# Mutating a nanobody against formate dehydrogenase

The target is formate dehydrogenase from a Gammaproteobacteria bacterium.

Target sequence: MTRPVKMINQIALNMSANGSHDEVALQVAQHLEKFWTGTMKTRVIKQCSIENTEFSLISRKALHYLEAMQKAKPS

Starting nanobody, numbered sequentially along the chain: DVQLVESGGGLVQAGGSLGLSCAASGTISSSNVMGWYRQAPGKQREMVATSSSGGLITYADSAKGRFTISRDNAKNTVYLQMNSLKPEDTAVYYCNYEVITARGQLLSYWGQGTQVTVSS

All structures and binding outcomes here are computer predictions, not laboratory measurements.

## Variant 1

Problem: Is T58->D, in CDR2, harmful or helpful?

Solution: Very helpful, the prediction says. Threonine rests against target R60 and hydrogen-bonds to target H64. Aspartate trades that bond for one to target N52 and forms a salt bridge with R60. Pairing opposite charges probably drives the gain, and this becomes the running best.

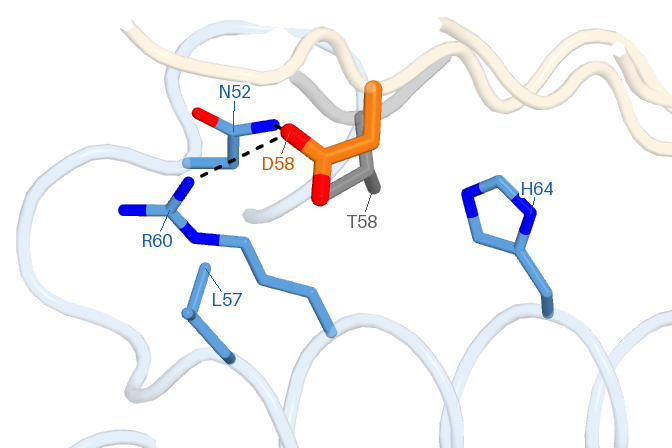
T58->D near target N52, R60 and H64, with the old side chain gray, the new one orange and target residues blue. Only one of the repeated predictions is pictured each time, with dashes for its possible hydrogen bonds; some don't hold up in repeat predictions, and the text doesn't count them.

## Variant 2

Problem: Does S53->R, in CDR2, bind more tightly or more loosely than the running best?

Solution: More loosely, as modelled. Serine only grazes target E67 and K71, and arginine finds no salt bridge with E67. Binder T50 also loses its hydrogen bond to target H64. The mutation is dropped.

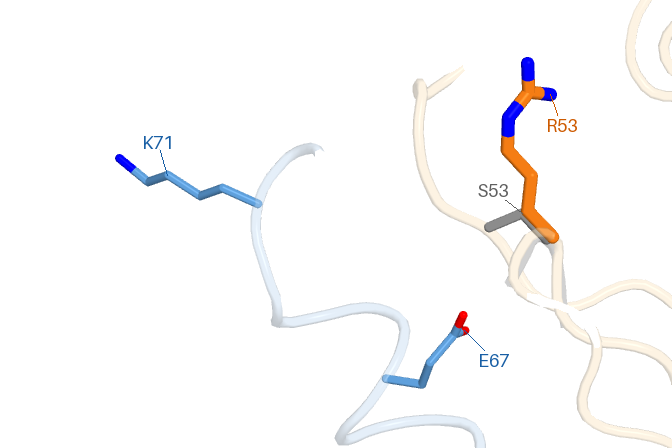
S53->R beside target E67 and K71.

## Variant 3

Problem: Is S30->M + L56->R + D58->N, across CDR1 and CDR2, beneficial, detrimental or neutral?

Solution: Strongly detrimental by prediction, with no reliable binding arrangement. Binder S30 has no steady contact to lose, but L56 nestles among target I45, C48, S49, L63 and H64, a largely nonpolar patch that probably suits arginine poorly. Position 58 also gives up its charge, so the blame cannot be assigned.

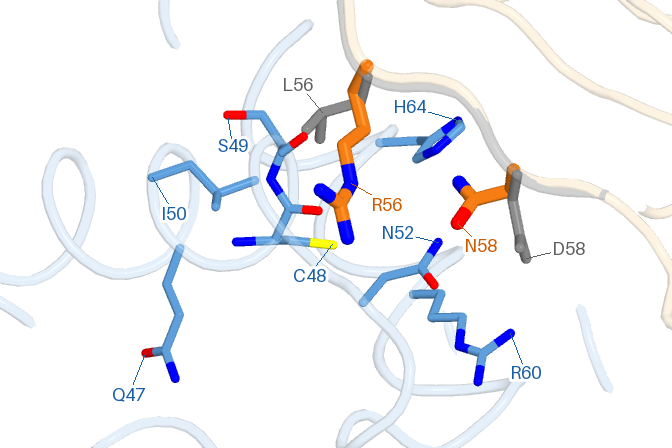
L56->R + D58->N overlaid on the earlier pose, near target C48, S49, R60 and H64.

## Variant 4

Problem: What happens to affinity with S31->E in CDR1 + S52->T in CDR2?

Solution: Predicted affinity falls sharply. Binder S31 touches target A68 and K71 and hydrogen-bonds to the backbone of A72; glutamate keeps only the K71 contact. T52 preserves serine's contacts with target H64 and E67, but binder G54 loses its backbone bond to E67. Either larger side chain may disturb the fit.

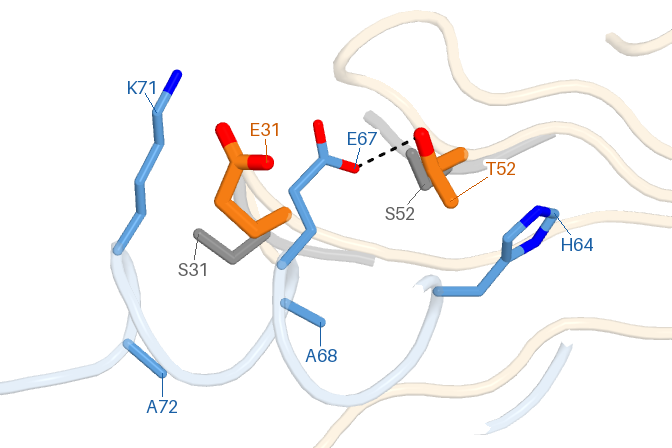
S31->E + S52->T near target H64, E67, K71 and A72.

## Variant 5

Problem: Would S31->N + G54->E + I100->V, one in each CDR, strengthen the grip?

Solution: No, the modelled grip is far weaker, and the docking is uncertain. The backbone of binder G54 bonds to target E67, so glutamate here might be repelled. The other mutations alter the serine facing target A72 and shorten the isoleucine lying on target Y65 and M69.

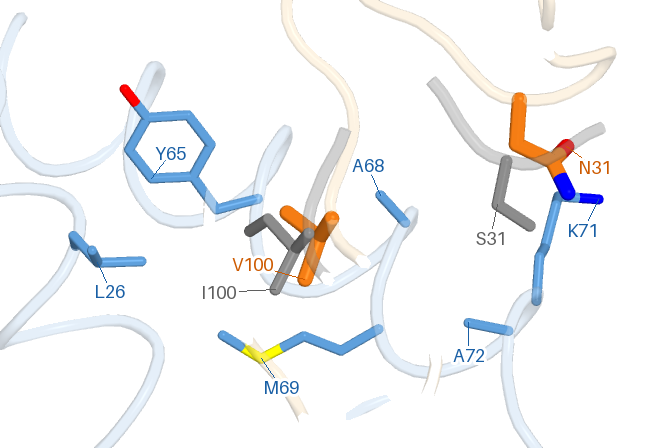
I100->V + S31->N near target Y65, M69, K71 and A72.

## Variant 6

Problem: Does G104->L, in CDR3, help or harm?

Solution: Neither, apparently: predicted binding is about the same. Leucine keeps glycine's backbone hydrogen bond to target Q30 and adds contact with target M69. There seems to be room for it, but the running best stands.

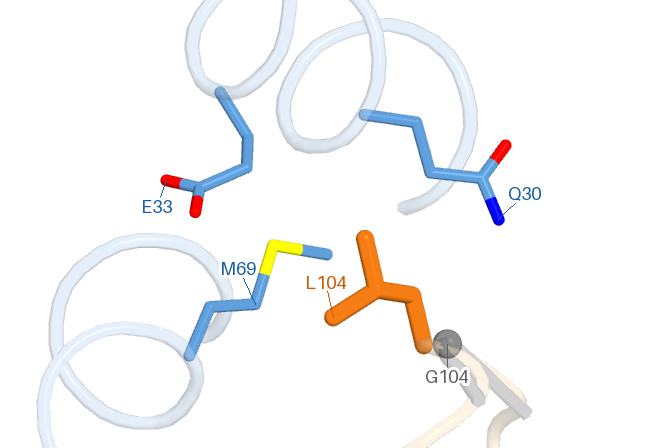
G104->L beside target Q30, E33 and M69.

## Variant 7

Problem: Is binding tighter or looser with V33->Y in CDR1 + S53->A + G54->D in CDR2?

Solution: Far looser, by prediction, and no trustworthy pose emerges. Binder V33 sits against target H64, where tyrosine may be too bulky, and aspartate again puts an acid near target E67. Binder S53 has little contact to lose.

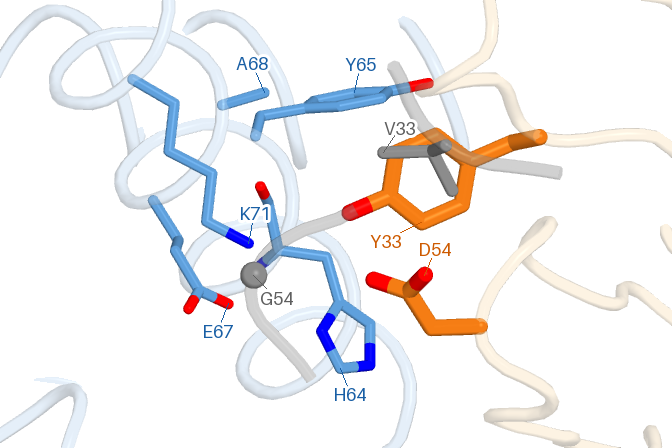
V33->Y + G54->D near target H64, Y65 and E67.

## Variant 8

Problem: Which label fits V33->Y + T50->A + D58->N, in CDR1 and CDR2: beneficial, detrimental or neutral?

Solution: Severely detrimental, as computed, with no convincing placement. Alanine lacks the hydroxyl that binder T50 offers target H64, tyrosine may crowd that same histidine, and asparagine cannot form the salt bridge to target R60. Any could contribute.

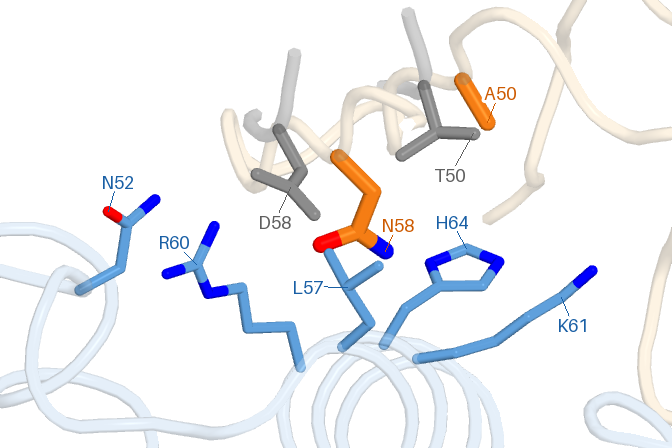
D58->N + T50->A near target N52, R60 and H64.

## Variant 9

Problem: How does affinity respond to L56->V in CDR2 + E98->D + I100->M in CDR3?

Solution: Expected affinity plunges, and the pose is unresolved. Though conservative, these swaps all alter interface residues. Valine may underfill the patch around target I45 and L63, aspartate may fall short of target K61 and Y65, and methionine reshapes the surface facing target M69.

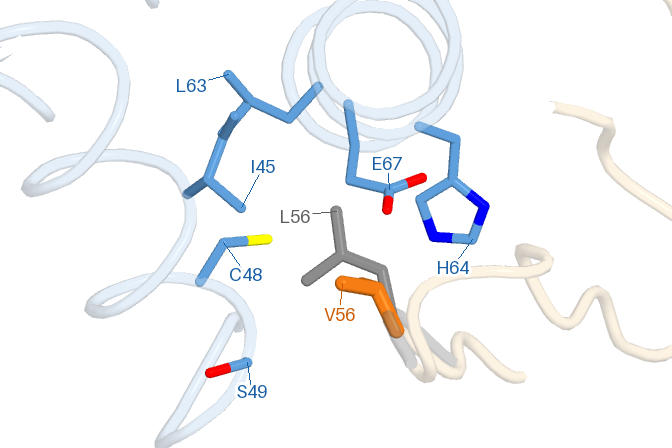
L56->V overlaid on the earlier pose, near target I45, C48, L63 and H64.

## Variant 10

Problem: Would S30->D in CDR1 + T50->Y + S52->Y in CDR2 tighten the hold?

Solution: No, the predicted hold is much weaker. Binder position 30 stays out of contact. Y50 reaches target D22 and K61, but the hydrogen bonds from T50 to target H64 and from S52 and G54 to target E67 disappear. The new bonds seem a poor substitute.

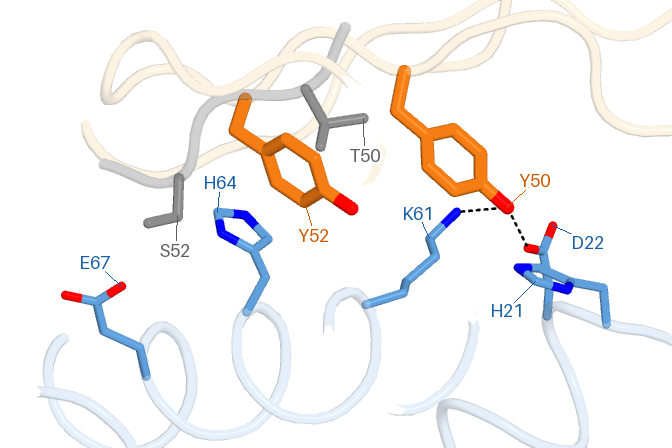
T50->Y + S52->Y near target D22, K61, H64 and E67.

## Variant 11

Problem: Is E98->F, in CDR3, harmful or helpful?

Solution: Very harmful in the model, which cannot place the binder reliably. Glutamate forms a salt bridge with target K61 and a hydrogen bond with target Y65, and phenylalanine can make neither. Those bonds seem to outweigh any repulsion from nearby target D22.

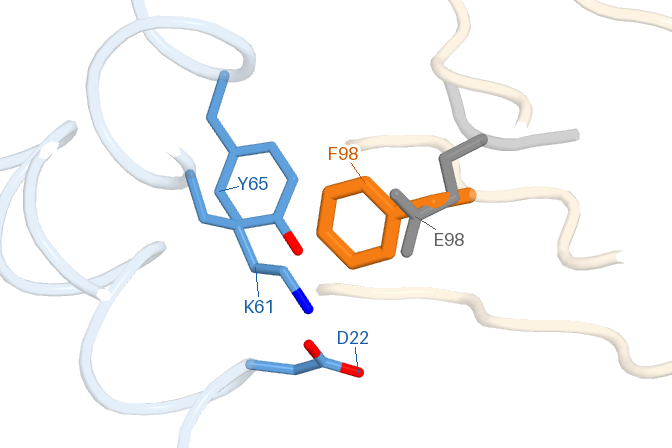
E98->F beside target D22, K61 and Y65.

## Variant 12

Problem: Does G104->L + L106->T, in CDR3, bind more tightly or more loosely?

Solution: Much more tightly, as predicted. Binder L104 keeps the backbone bond to target Q30 and leans on target E33 and M69. T106 retains leucine's contact with target Y65 and adds L26. Since G104->L alone is neutral, the smaller threonine appears to matter, by itself or by letting L104 settle. Both mutations join the running best.

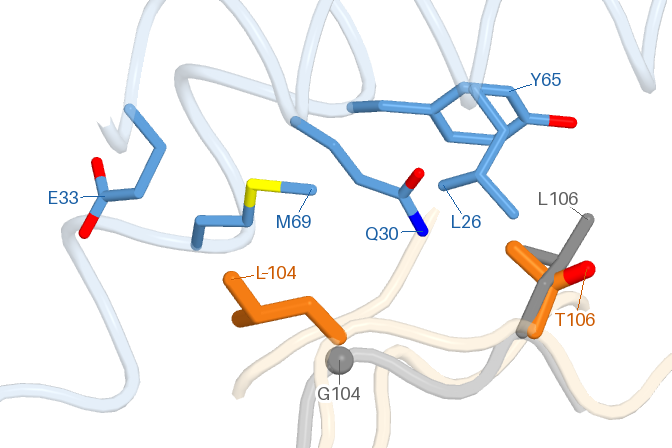
G104->L + L106->T near target L26, E33, Y65 and M69.

## Variant 13

Problem: Is D58->N alone, in CDR2, beneficial, detrimental or neutral?

Solution: Highly detrimental, the model suggests. Asparagine still hydrogen-bonds to target R60, but loses the salt bridge and the bond to target N52. The two side chains are nearly the same shape, which points to charge as the key.

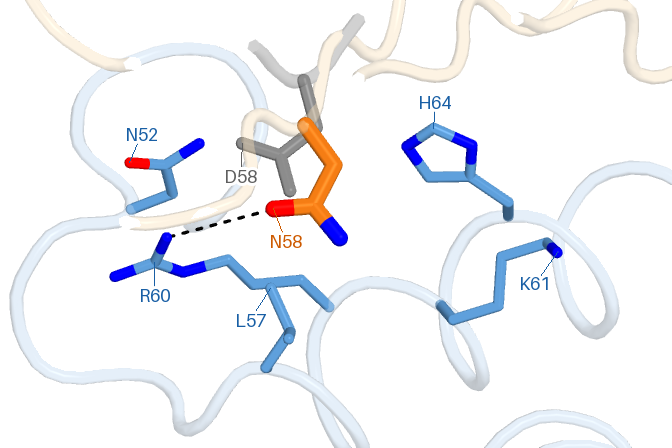
D58->N beside target N52 and R60.

## Variant 14

Problem: What happens to affinity with I57->V + D58->T in CDR2 + T106->A in CDR3?

Solution: Computed affinity drops steeply. Binder V57 gains a backbone bond to target N52, but T58 gives up the salt bridge to target R60, and A106 scarcely reaches target L26 and Y65. Both losses plausibly count.

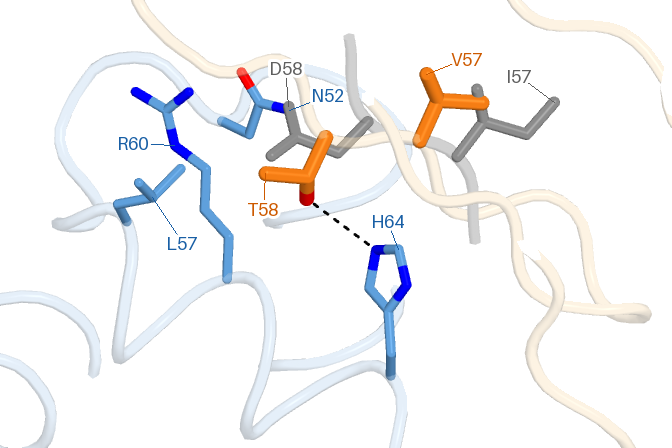
D58->T + I57->V near target N52, R60 and H64.

## Variant 15

Problem: Would I57->F in CDR2 + Q105->I in CDR3 strengthen the grip?

Solution: No, the predicted grip weakens greatly. Both original residues are peripheral. Binder F57 gains a backbone bond to target N52, while I105 still brushes target L26 but no longer Q30. These contacts do not explain the drop.

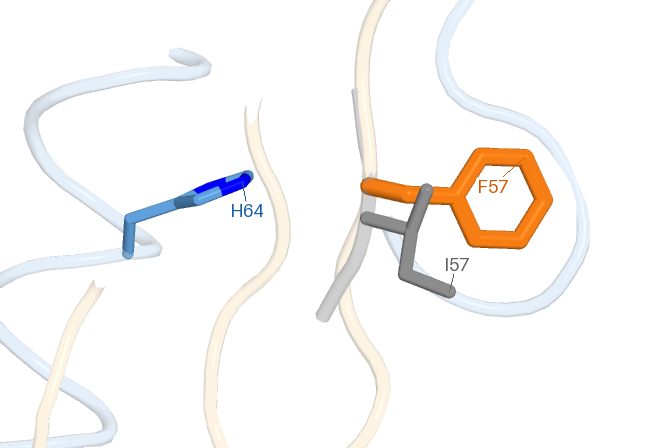
I57->F near target H64.

## Variant 16

Problem: Does V33->I in CDR1 + I100->V in CDR3 help or harm?

Solution: It harms predicted binding. Binder I33 still touches target H64 and Y65, and V100 adds target A68 to Y65 and M69. However, binder T50 and G54 lose their hydrogen bonds to target H64 and E67, respectively, perhaps because the new shapes nudge CDR2.

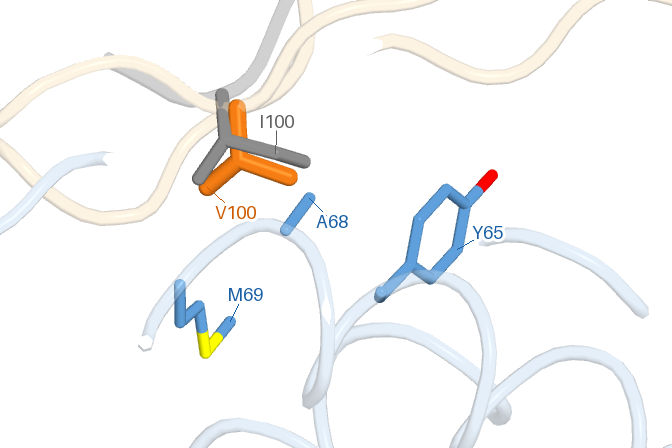
I100->V beside target Y65, A68 and M69.

## Variant 17

Problem: Is binding tighter or looser with S30->D in CDR1 + G55->T + I57->Q in CDR2?

Solution: Tighter, as modelled. Binder G55 hardly meets target E67, whereas threonine bonds to it through both backbone and side chain. The L56 backbone joins in as G54 lets go. D30 and Q57 stay peripheral, so T55 is the likeliest contributor, though it is never tested alone. All three mutations carry forward.

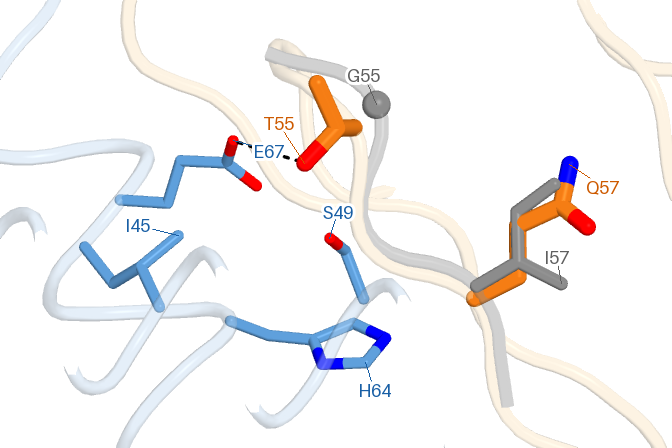
G55->T + I57->Q near target H64 and E67.

## Variant 18

Problem: Is D58->T in CDR2 + L104->E in CDR3 beneficial, detrimental or neutral?

Solution: Strongly detrimental, by prediction. Threonine again forfeits the salt bridge to target R60. Glutamate keeps leucine's contacts with target Q30 and M69 but brings a negative charge close to target E33. Both changes probably cost something.

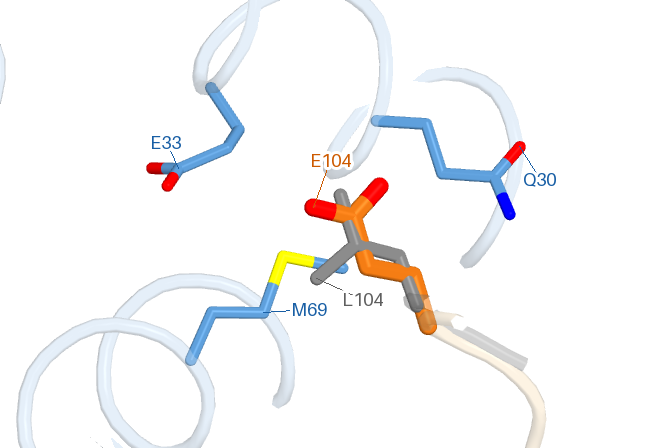
L104->E beside target Q30, E33 and M69.

## What this target wants

The best design overall is variant 17, which carries S30->D + G55->T + I57->Q + T58->D + G104->L + L106->T. It has a confidently modelled interface and is predicted to bind far better than the start.

Final sequence: DVQLVESGGGLVQAGGSLGLSCAASGTISDSNVMGWYRQAPGKQREMVATSSSGTLQDYADSAKGRFTISRDNAKNTVYLQMNSLKPEDTAVYYCNYEVITARLQTLSYWGQGTQVTVSS

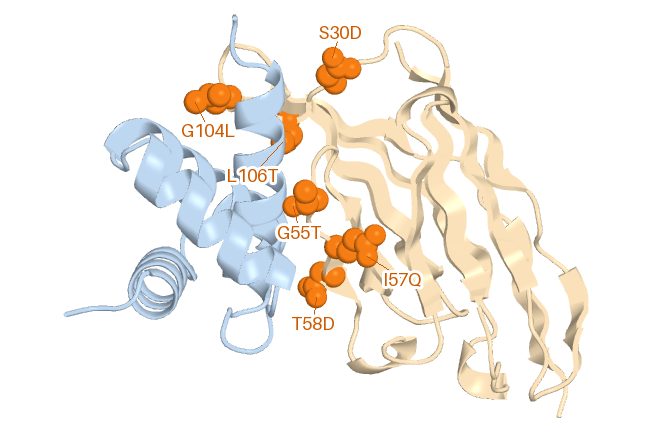
The final complex, with the target pale blue, the binder pale orange and the mutated side chains as orange spheres.

The predictions favor two acidic anchors on the binder: D58 for target R60, and E98 for target K61 and Y65. Between them, they favor small hydroxyl side chains at binder positions 50, 52 and 55 to hydrogen-bond with target H64 and E67, with serine at 31 facing the target backbone.

For shape, they favor binder L56 in the patch around target I45 and L63, V33 against target H64 and Y65, and I100 over target Y65 and M69. In CDR3, they also favor L104 paired with the compact T106.

The clearest thing to avoid is removing the charge at binder position 58 or 98. With less certainty, since these come from combined mutations, the predictions also disfavor tyrosines at binder positions 33, 50 and 52, arginine at 56, and acids at 54 or 104, where target glutamates lie close by.